Scientist: A loop tryptophan stands out at this site on a DUF4352 domain-containing protein from Gordonia.

The target sequence is: MNAPVSDGAAGSFVVTSVETGIPAVGDYFTDTAQGAYTIITVTVTNTSNHSIDFNASEQHVRDASNRVFRVDGSATSLASDGDAGWFNDINPGNSVTVRLVFDMPKGSMPATIALRASGGRPALVALQ

The starting 64-residue minibinder is: DEEFLRRLAEELISFLSRLLEAIARKVERSGGSMSEEKIARMLENAVDIVVGFAEKKIARYLRQ

Backbone model:
């Protein structure tokens, strides 16, 4: 965490925060977890010489029991000011910071996150 | 009941409108270079988000 992990091609990812045990997100619209929300903050930097996209719906987390969780779309949108979670046209050298929300069983421990930008391979980041 | 469904409909319309406006701004900023396929995928993503939100609200209402 807090260190760049490269996909070897287009993107570099820094996981700066992992929050667990969050029961709900939103203010005007509220979305309540079935288990508890895990919120992971990632800074995505375009390290290539062409524009790239980052789509929150493509990212997933594995817990310590090797269970796979995809992004919760509505919770992620609400945590990101109601955006659809698609960060298009990240120009070379530019970064975006995104919050990714996952609905995970209470007490589950996030272990790794797989992060992917357009045209790249998944980069695996340890969360503990 | 009728009050729950009315409130839910208002929330869904408002949420979908925000997502569609965000997509429209992205298309506008692209200056017309964004492919129809990419636009369709963004729209599909927005619909999936709203449907998922609605399903969670309905399930909670029916279960208590």
């Amino acid at each position: 965490m807090n260190a760049p992990v490269s996909d070897g091609a287009a993107g570099s990812f820094v996981v700066t925060s992992v929050e667990t045990g969050i029961p709900a997100v939103g203010d005007y619209f509220t979305d309540t977890a079935q288990g508890a929300y895990t919120i992971i903050t990632v800074t995505v930097t375009n390290t290539s010489n062409h524009s790239i996209d980052f789509n929150a719906s493509e990212q997933h987390v594995r817990d310590a029991s090797n269970r796979v969780f995809r992004v919760d779309g509505s919770a992620t949108s609400l945590a990101s000011d109601g955006d659809a979670g698609w960060f298009n046209d990240i120009n070379p050298g530019n970064s975006v910071t995104v919050r990714l929300v996952f609905d995970m069983p209470k007490g589950s421990m996030p272990a790794t996150i797989a992060l992917r930008a357009s045209g790249g391979r998944p980069a695996l980041v340890a969360l503990q | 009941d009728e009050e729950f469904l009315r409130r839910l409909a208002e929330e869904l319309i408002s949420f979908l409108s925000r997502l569609l406006e965000a997509i429209a701004r992205k298309v506008e900023r692209s200056g017309g270079s964004m492919s129809e396929e990419k636009i369709a995928r963004m729209l599909e993503n927005a619909v999936d988000i709203v449907v998922g939100f609605a399903e969670k609200k309905i399930a909670r209402y029916l279960r208590q």

Colleague: That is target Trp86. Every structure and binding verdict here comes from computation, not measurement.

Scientist: Take R41F/R60K. Binder Arg41 forms a salt bridge with target Glu58 and touches Trp86, while binder Arg60 meets target Thr32. Would this variant be preferred over the start?

Colleague: No, the start is predicted to bind far better. The variant has no reliable pose, perhaps because phenylalanine cannot keep the salt bridge, though either substitution could be responsible.

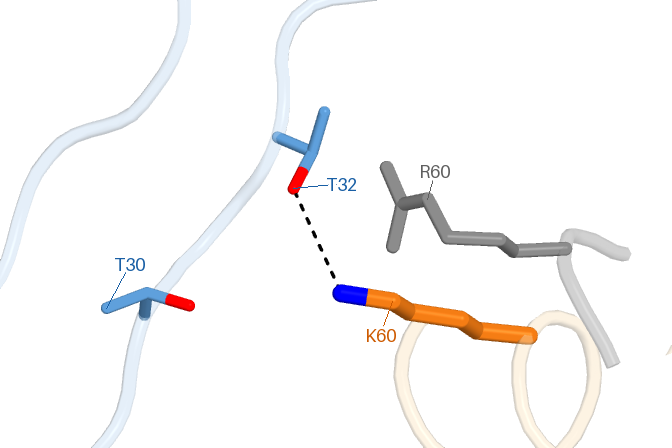
R60K is shown with the old side chain gray, the new one orange, and target Thr30 and Thr32 blue. These views use one predicted model apiece and draw its polar contacts as dashes; the text goes by what most predictions agree on, which may be fewer bonds.

Scientist: Binder Arg29 grazes target Asn88, and binder Lys56 pairs with target Asp31 and Asp72. Does R29K/K56E hold on as well?

Colleague: No, predicted binding is far weaker, with no clear placement. A glutamate facing those aspartates is probably repelled.

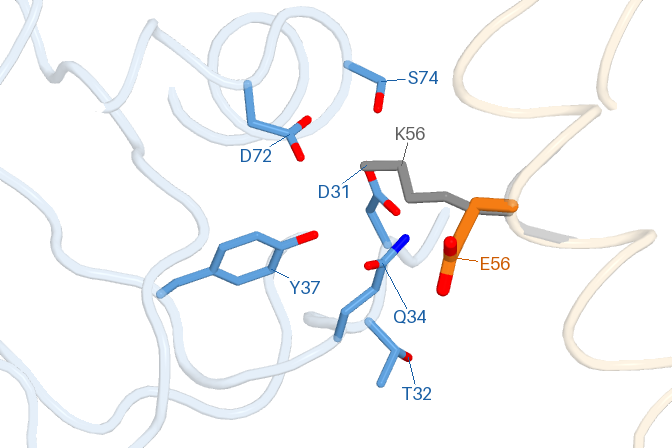
K56E is overlaid on the earlier pose beside target Asp31, Asp72 and Ser74.

Scientist: How does K38E/I49L/F53V change binding? Binder Lys38 pairs with target Asp53, while binder Ile49 and Phe53 cover the target helix around Ser74.

Colleague: It sharply erodes predicted binding and leaves the pose uncertain. Charge reversal and altered packing may both contribute.

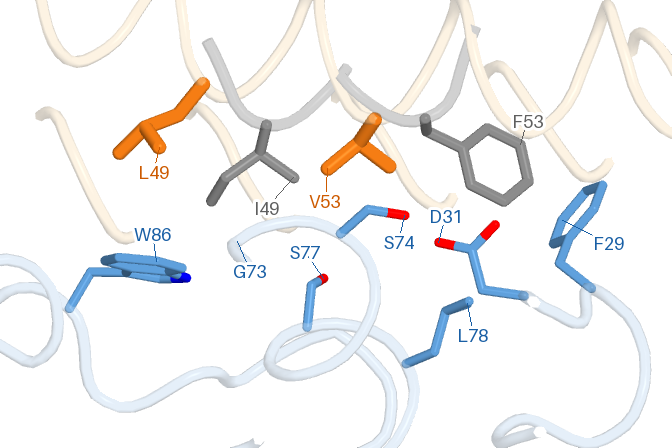
I49L/F53V appears with target Asp31, Gly73, Ser74 and Ser77.

Scientist: Would R41F/I49W be preferred? It again replaces the arginine facing target Glu58, plus the isoleucine against target Gly73, Ser74, Ser77 and Ala84.

Colleague: No, it is expected to bind far worse, and no convincing complex emerges. Tryptophan may be too bulky so near the target helix.

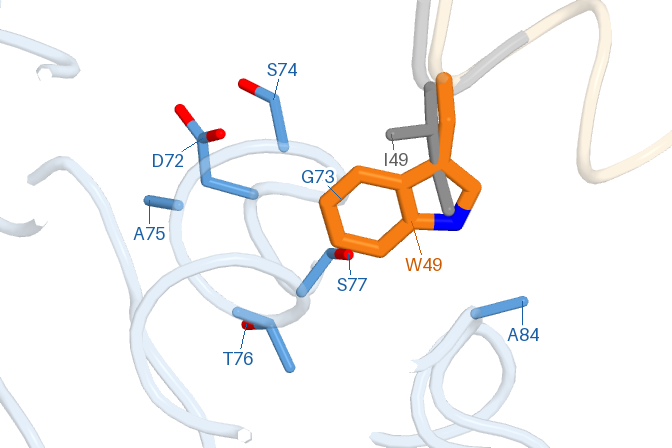
I49W is overlaid on the earlier pose near target Gly73, Ser74, Ser77 and Ala84.

Scientist: Binder Leu19 touches target Ala84, binder Phe53 meets target Asp31 and Ser74, and binder Lys57 hydrogen-bonds to target Thr30's backbone. Does L19F/F53W/K57H hold on as well?

Colleague: No, its modelled grip is far weaker and its position unresolved. The larger rings might crowd the interface.

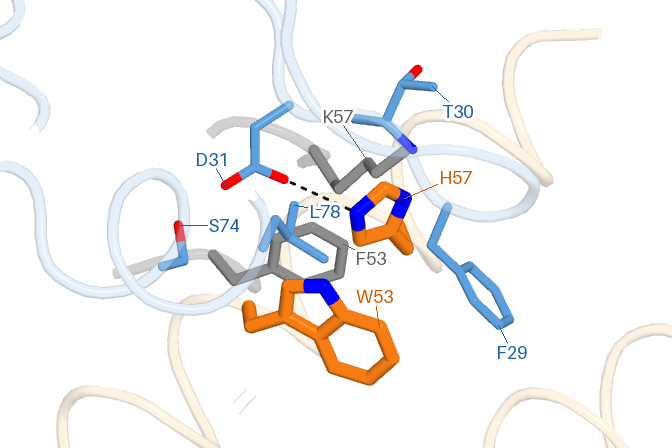
F53W/K57H appears with target Phe29, Thr30, Asp31 and Ser74.

Scientist: What does M34A/K38E/F53A do? Binder loop residue Met34 brushes target Asn88, and the other two face target Asp53 and Ser74, respectively.

Colleague: It greatly weakens predicted binding, with no dependable pose. Plausibly, glutamate repels target Asp53 and alanine leaves a cavity.

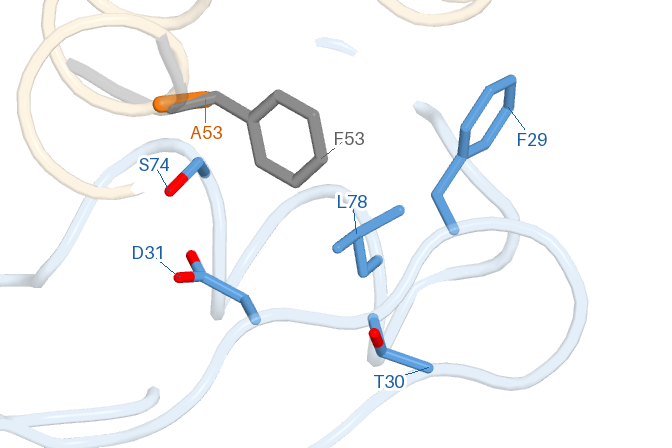
F53A is overlaid on the earlier pose near target Phe29, Asp31 and Ser74.

Scientist: Would L19E/K56G/R60K be preferred? The old residues contact target Ala84, the Asp31 and Asp72 pair, and Thr32, respectively.

Colleague: No, the start is predicted to bind better. The pose is uncertain, but glycine cannot form those salt bridges and tends to destabilize helices.

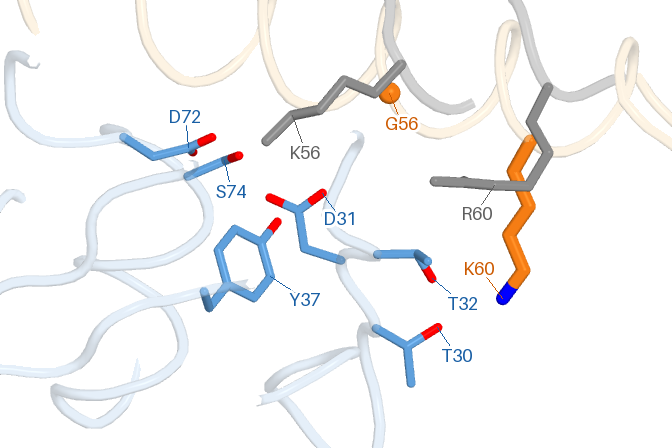
K56G/R60K is overlaid on the earlier pose near target Asp31, Thr32 and Asp72.

Scientist: M34I/F53M/K56F replaces the methionine near target Asn88 and both residues against target Asp31 and Ser74. Does it hold on as well?

Colleague: No, computed binding is far poorer, without a settled pose. Phenylalanine probably cannot stand in for lysine beside acidic groups.

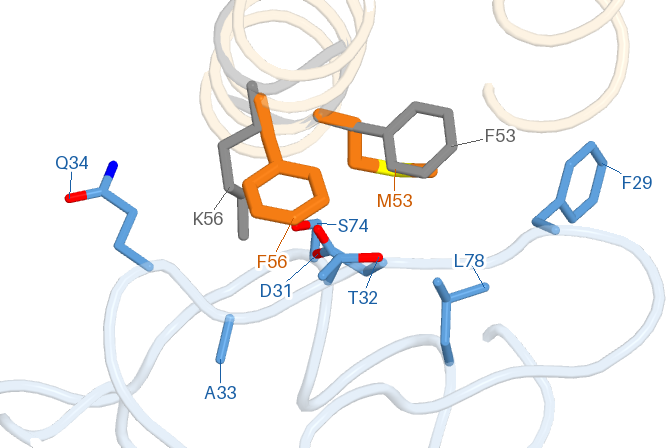
F53M/K56F is overlaid on the earlier pose near target Phe29, Asp31 and Ser74.

Scientist: How does R18M/K26M/R60Q change binding? The arginines touch target Phe29 and Thr32, while binder Lys26 bonds to target Asp83 and Trp86's backbone.

Colleague: Predicted binding stays about level, so the start remains the current lead. In a shifted pose, binder Met18 touches target Phe29, binder Met26 meets target Ala84, and binder Gln60 bonds to target Thr32's backbone. New packing of binder Leu19 and Ile23 against target Trp86 may offset lost polar contacts.

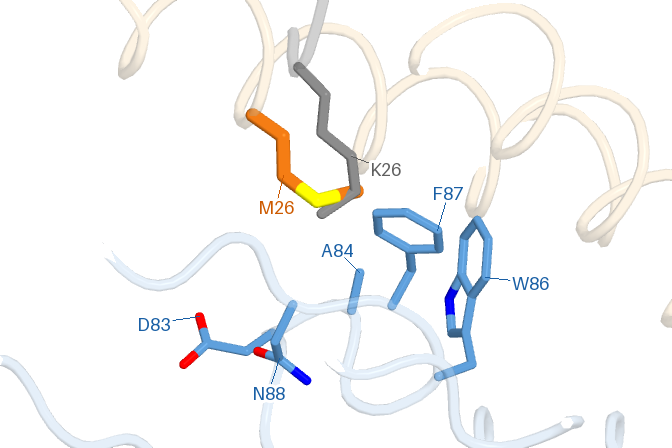
K26M appears with target Asp83, Ala84 and Trp86.

Scientist: Would R41K/N45Y be preferred? Binder Arg41 pairs with target Glu58, and binder Asn45 bonds to target Ala84's backbone.

Colleague: No, neither design is predicted to bind better, so the start stays. The pose shifts, with binder Lys41 against target Phe87 and binder Tyr45 against target Asn55, Trp86 and Phe87. That packing may balance the bonds binder Lys26 loses.

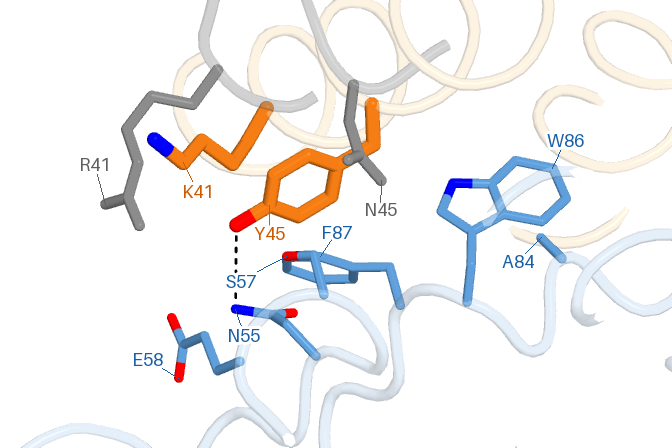
R41K/N45Y appears with target Asn55, Glu58, Trp86 and Phe87.

Scientist: Does L19Y/R29I/I49T hold on as well? The old residues lie by target Ala84, Asn88 and the Ser74 helix, respectively.

Colleague: No, it is expected to hold far less well, and its placement is unclear. Polar hydroxyl groups may fit poorly where leucine and isoleucine pack.

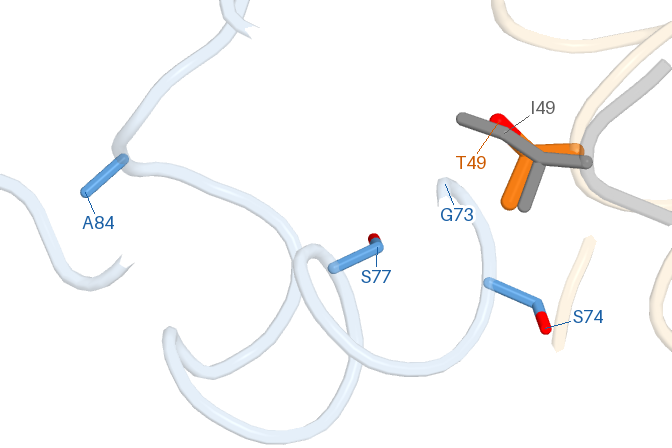
I49T appears with target Gly73, Ser74, Ser77 and Ala84.

Scientist: What does E11D/F15L/A22D do? Binder Glu11 and Phe15 touch target Phe29, the latter also reaching target Ser77 and Leu78. Binder Ala22 has no steady partner.

Colleague: It boosts predicted binding and becomes the current lead. Binder Asp11 and Leu15 still touch target Phe29. Binder Asp22 bonds to target Ala84's backbone, despite the like charge of target Asp83 nearby. The pose shifts, and binder Arg18 bonds to the backbone of target Ser77 and Leu78. These hydrogen bonds may help, but no substitution is isolated.

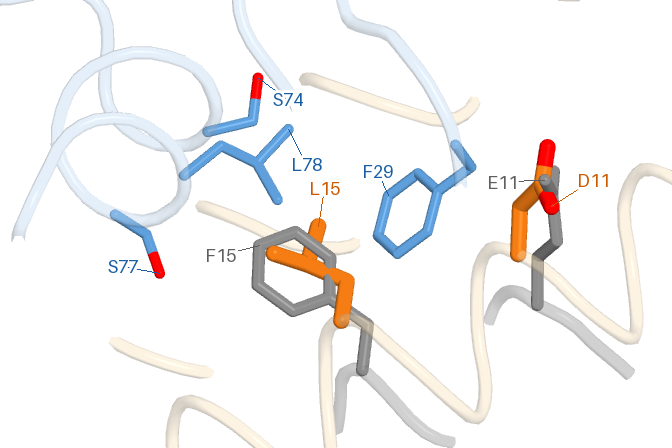
E11D/F15L appears with target Phe29, Ser77 and Leu78.

Scientist: Would M42L/K57R/R60Q be preferred over this lead? The old residues contact target Phe87, Thr30's backbone and Thr32, respectively.

Colleague: No, the current lead is predicted to bind far better. Each new residue keeps the same partner, although binder Asn45 loses target Phe87. The contacts don't explain so large a drop.

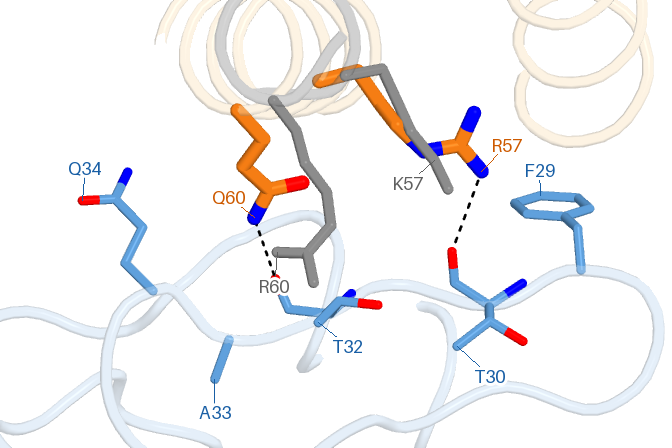
K57R/R60Q appears with target Phe29, Thr30 and Thr32.

Scientist: Binder Lys26 now bonds to the backbone of target Ala84 and Trp86, binder Met34 grazes target Asp89, and binder Arg41 touches target Phe87. Does K26V/M34F/R41E hold on as well?

Colleague: No, modelled binding falls steeply, with no trustworthy pose. Valine may be too short, and added negative charge may clash with this acidic surface.

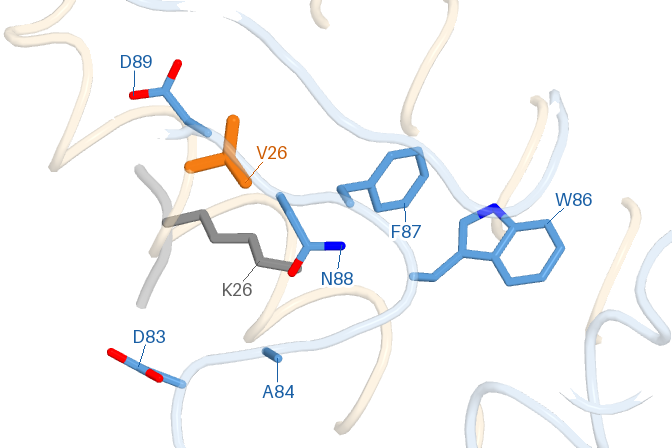
K26V appears with target Ala84, Trp86 and Phe87.

Scientist: How does K26M/M42L/R60Q change binding? It replaces that same lysine and the residues against target Phe87 and Thr32.

Colleague: It improves predicted binding and is carried forward. Binder Met26 and Leu42 nestle against target Trp86 and Phe87, and binder Gln60 bonds to target Thr32's backbone. Binder Leu19 and Asp22 also reach the tryptophan, and the aspartate escapes target Asp83. Burying the rings probably helps, though context matters: K26M also appears in a neutral round, and M42L/R60Q in a losing one.

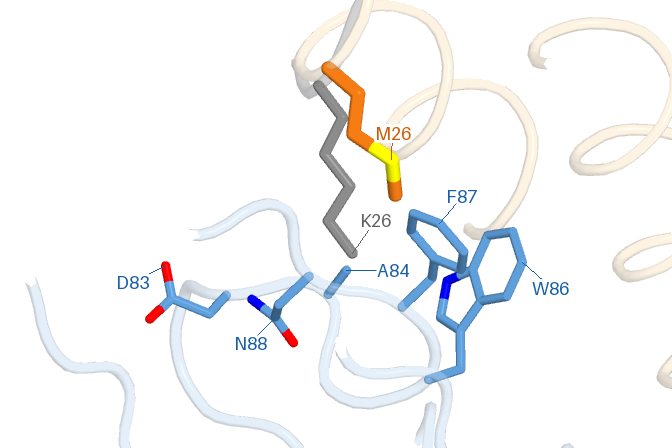
K26M appears with target Asp83, Trp86 and Phe87.

Scientist: Would D22L/K56S be preferred? Binder Asp22 hydrogen-bonds to target Trp86, while binder Lys56 engages target Asp31, Asp72, Gln34 and Tyr37.

Colleague: No, predicted binding is far worse and the pose indefinite. Leucine's side chain cannot hydrogen-bond, and serine lacks lysine's charge and reach, so both may cost.

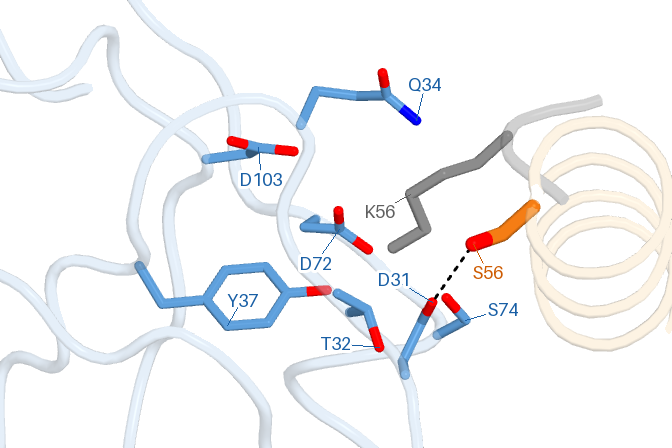
K56S appears with target Asp31, Gln34, Tyr37 and Asp72.

Scientist: Binder Asn45 bonds to target Asn55 and touches Trp86, while binder Lys57 skims target Thr30. Does N45M/K57R hold on as well?

Colleague: Yes, it is predicted to hold even better, making it the current lead. Binder Met45 lies against target Trp86 and Phe87, whereas binder Arg57 only brushes target Phe29 and Thr30. Added nonpolar packing is a plausible reason, though the substitutions come together.

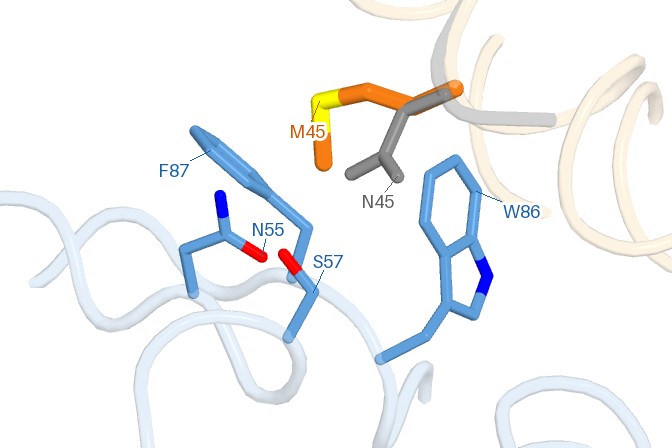
N45M appears with target Asn55, Trp86 and Phe87.

Scientist: What does E2K/I13E/R18M do? Binder Glu2 and Ile13 lack steady contacts, while binder Arg18 bonds to target Ser77 and Ser80 and touches Leu78.

Colleague: It leaves predicted binding about as is, and is not kept. Binder Lys2 and Glu13 find no partners, and binder Met18 retains only target Leu78, suggesting the arginine's hydrogen bonds are dispensable.

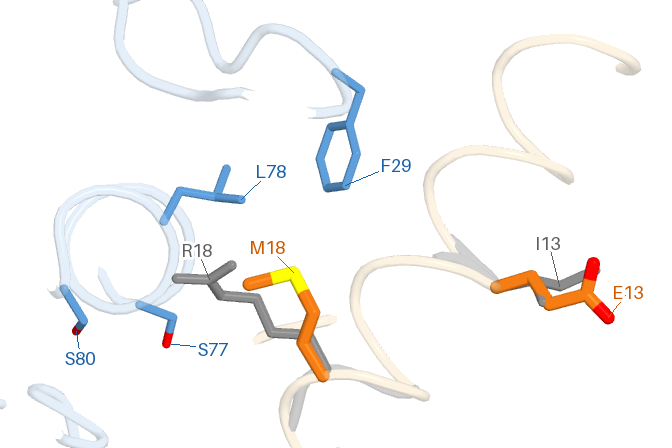
I13E/R18M appears with target Ser77, Leu78 and Ser80.

Scientist: Which design is best overall?

Colleague: The one carrying E11D/F15L/A22D/K26M/M42L/N45M/K57R/R60Q. It has a confidently modelled interface and is predicted to bind far better than the start.

Its sequence is: DEEFLRRLAEDLISLLSRLLEDIARMVERSGGSMSEEKIARLLEMAVDIVVGFAEKRIAQYLRQ

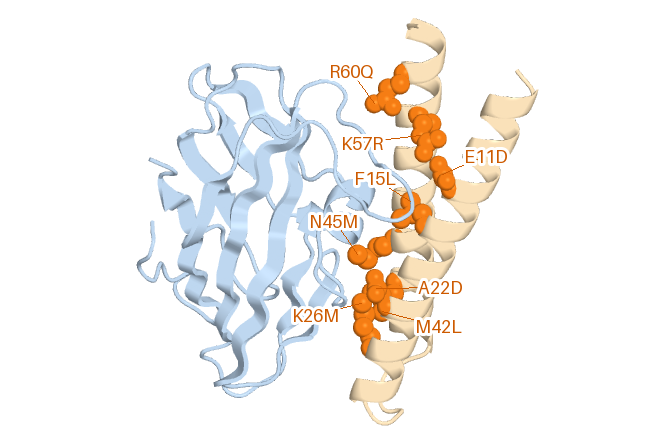
The final complex shows the target pale blue, the binder pale orange, and side chains changed from the start as orange spheres.

Scientist: What does this target want from a binder?

Colleague: The predictions favor surrounding target Trp86 and Phe87 with nonpolar, nonaromatic side chains at binder positions 19, 23, 26, 42 and 45, with binder Asp22 hydrogen-bonding to the tryptophan. They favor binder Ile49 and Phe53 against the target helix, and binder Asp11, Ser14 and Leu15 around target Phe29. Positive charges suit the acidic patches: binder Lys56 for target Asp31 and Asp72, and binder Lys38 for target Asp53 and Asp89.

They disfavor glutamate at binder positions 38 and 41, and every variant replacing binder Leu19, Ile49, Phe53 or Lys56. Since each round combines substitutions, these preferences for single positions remain inferences.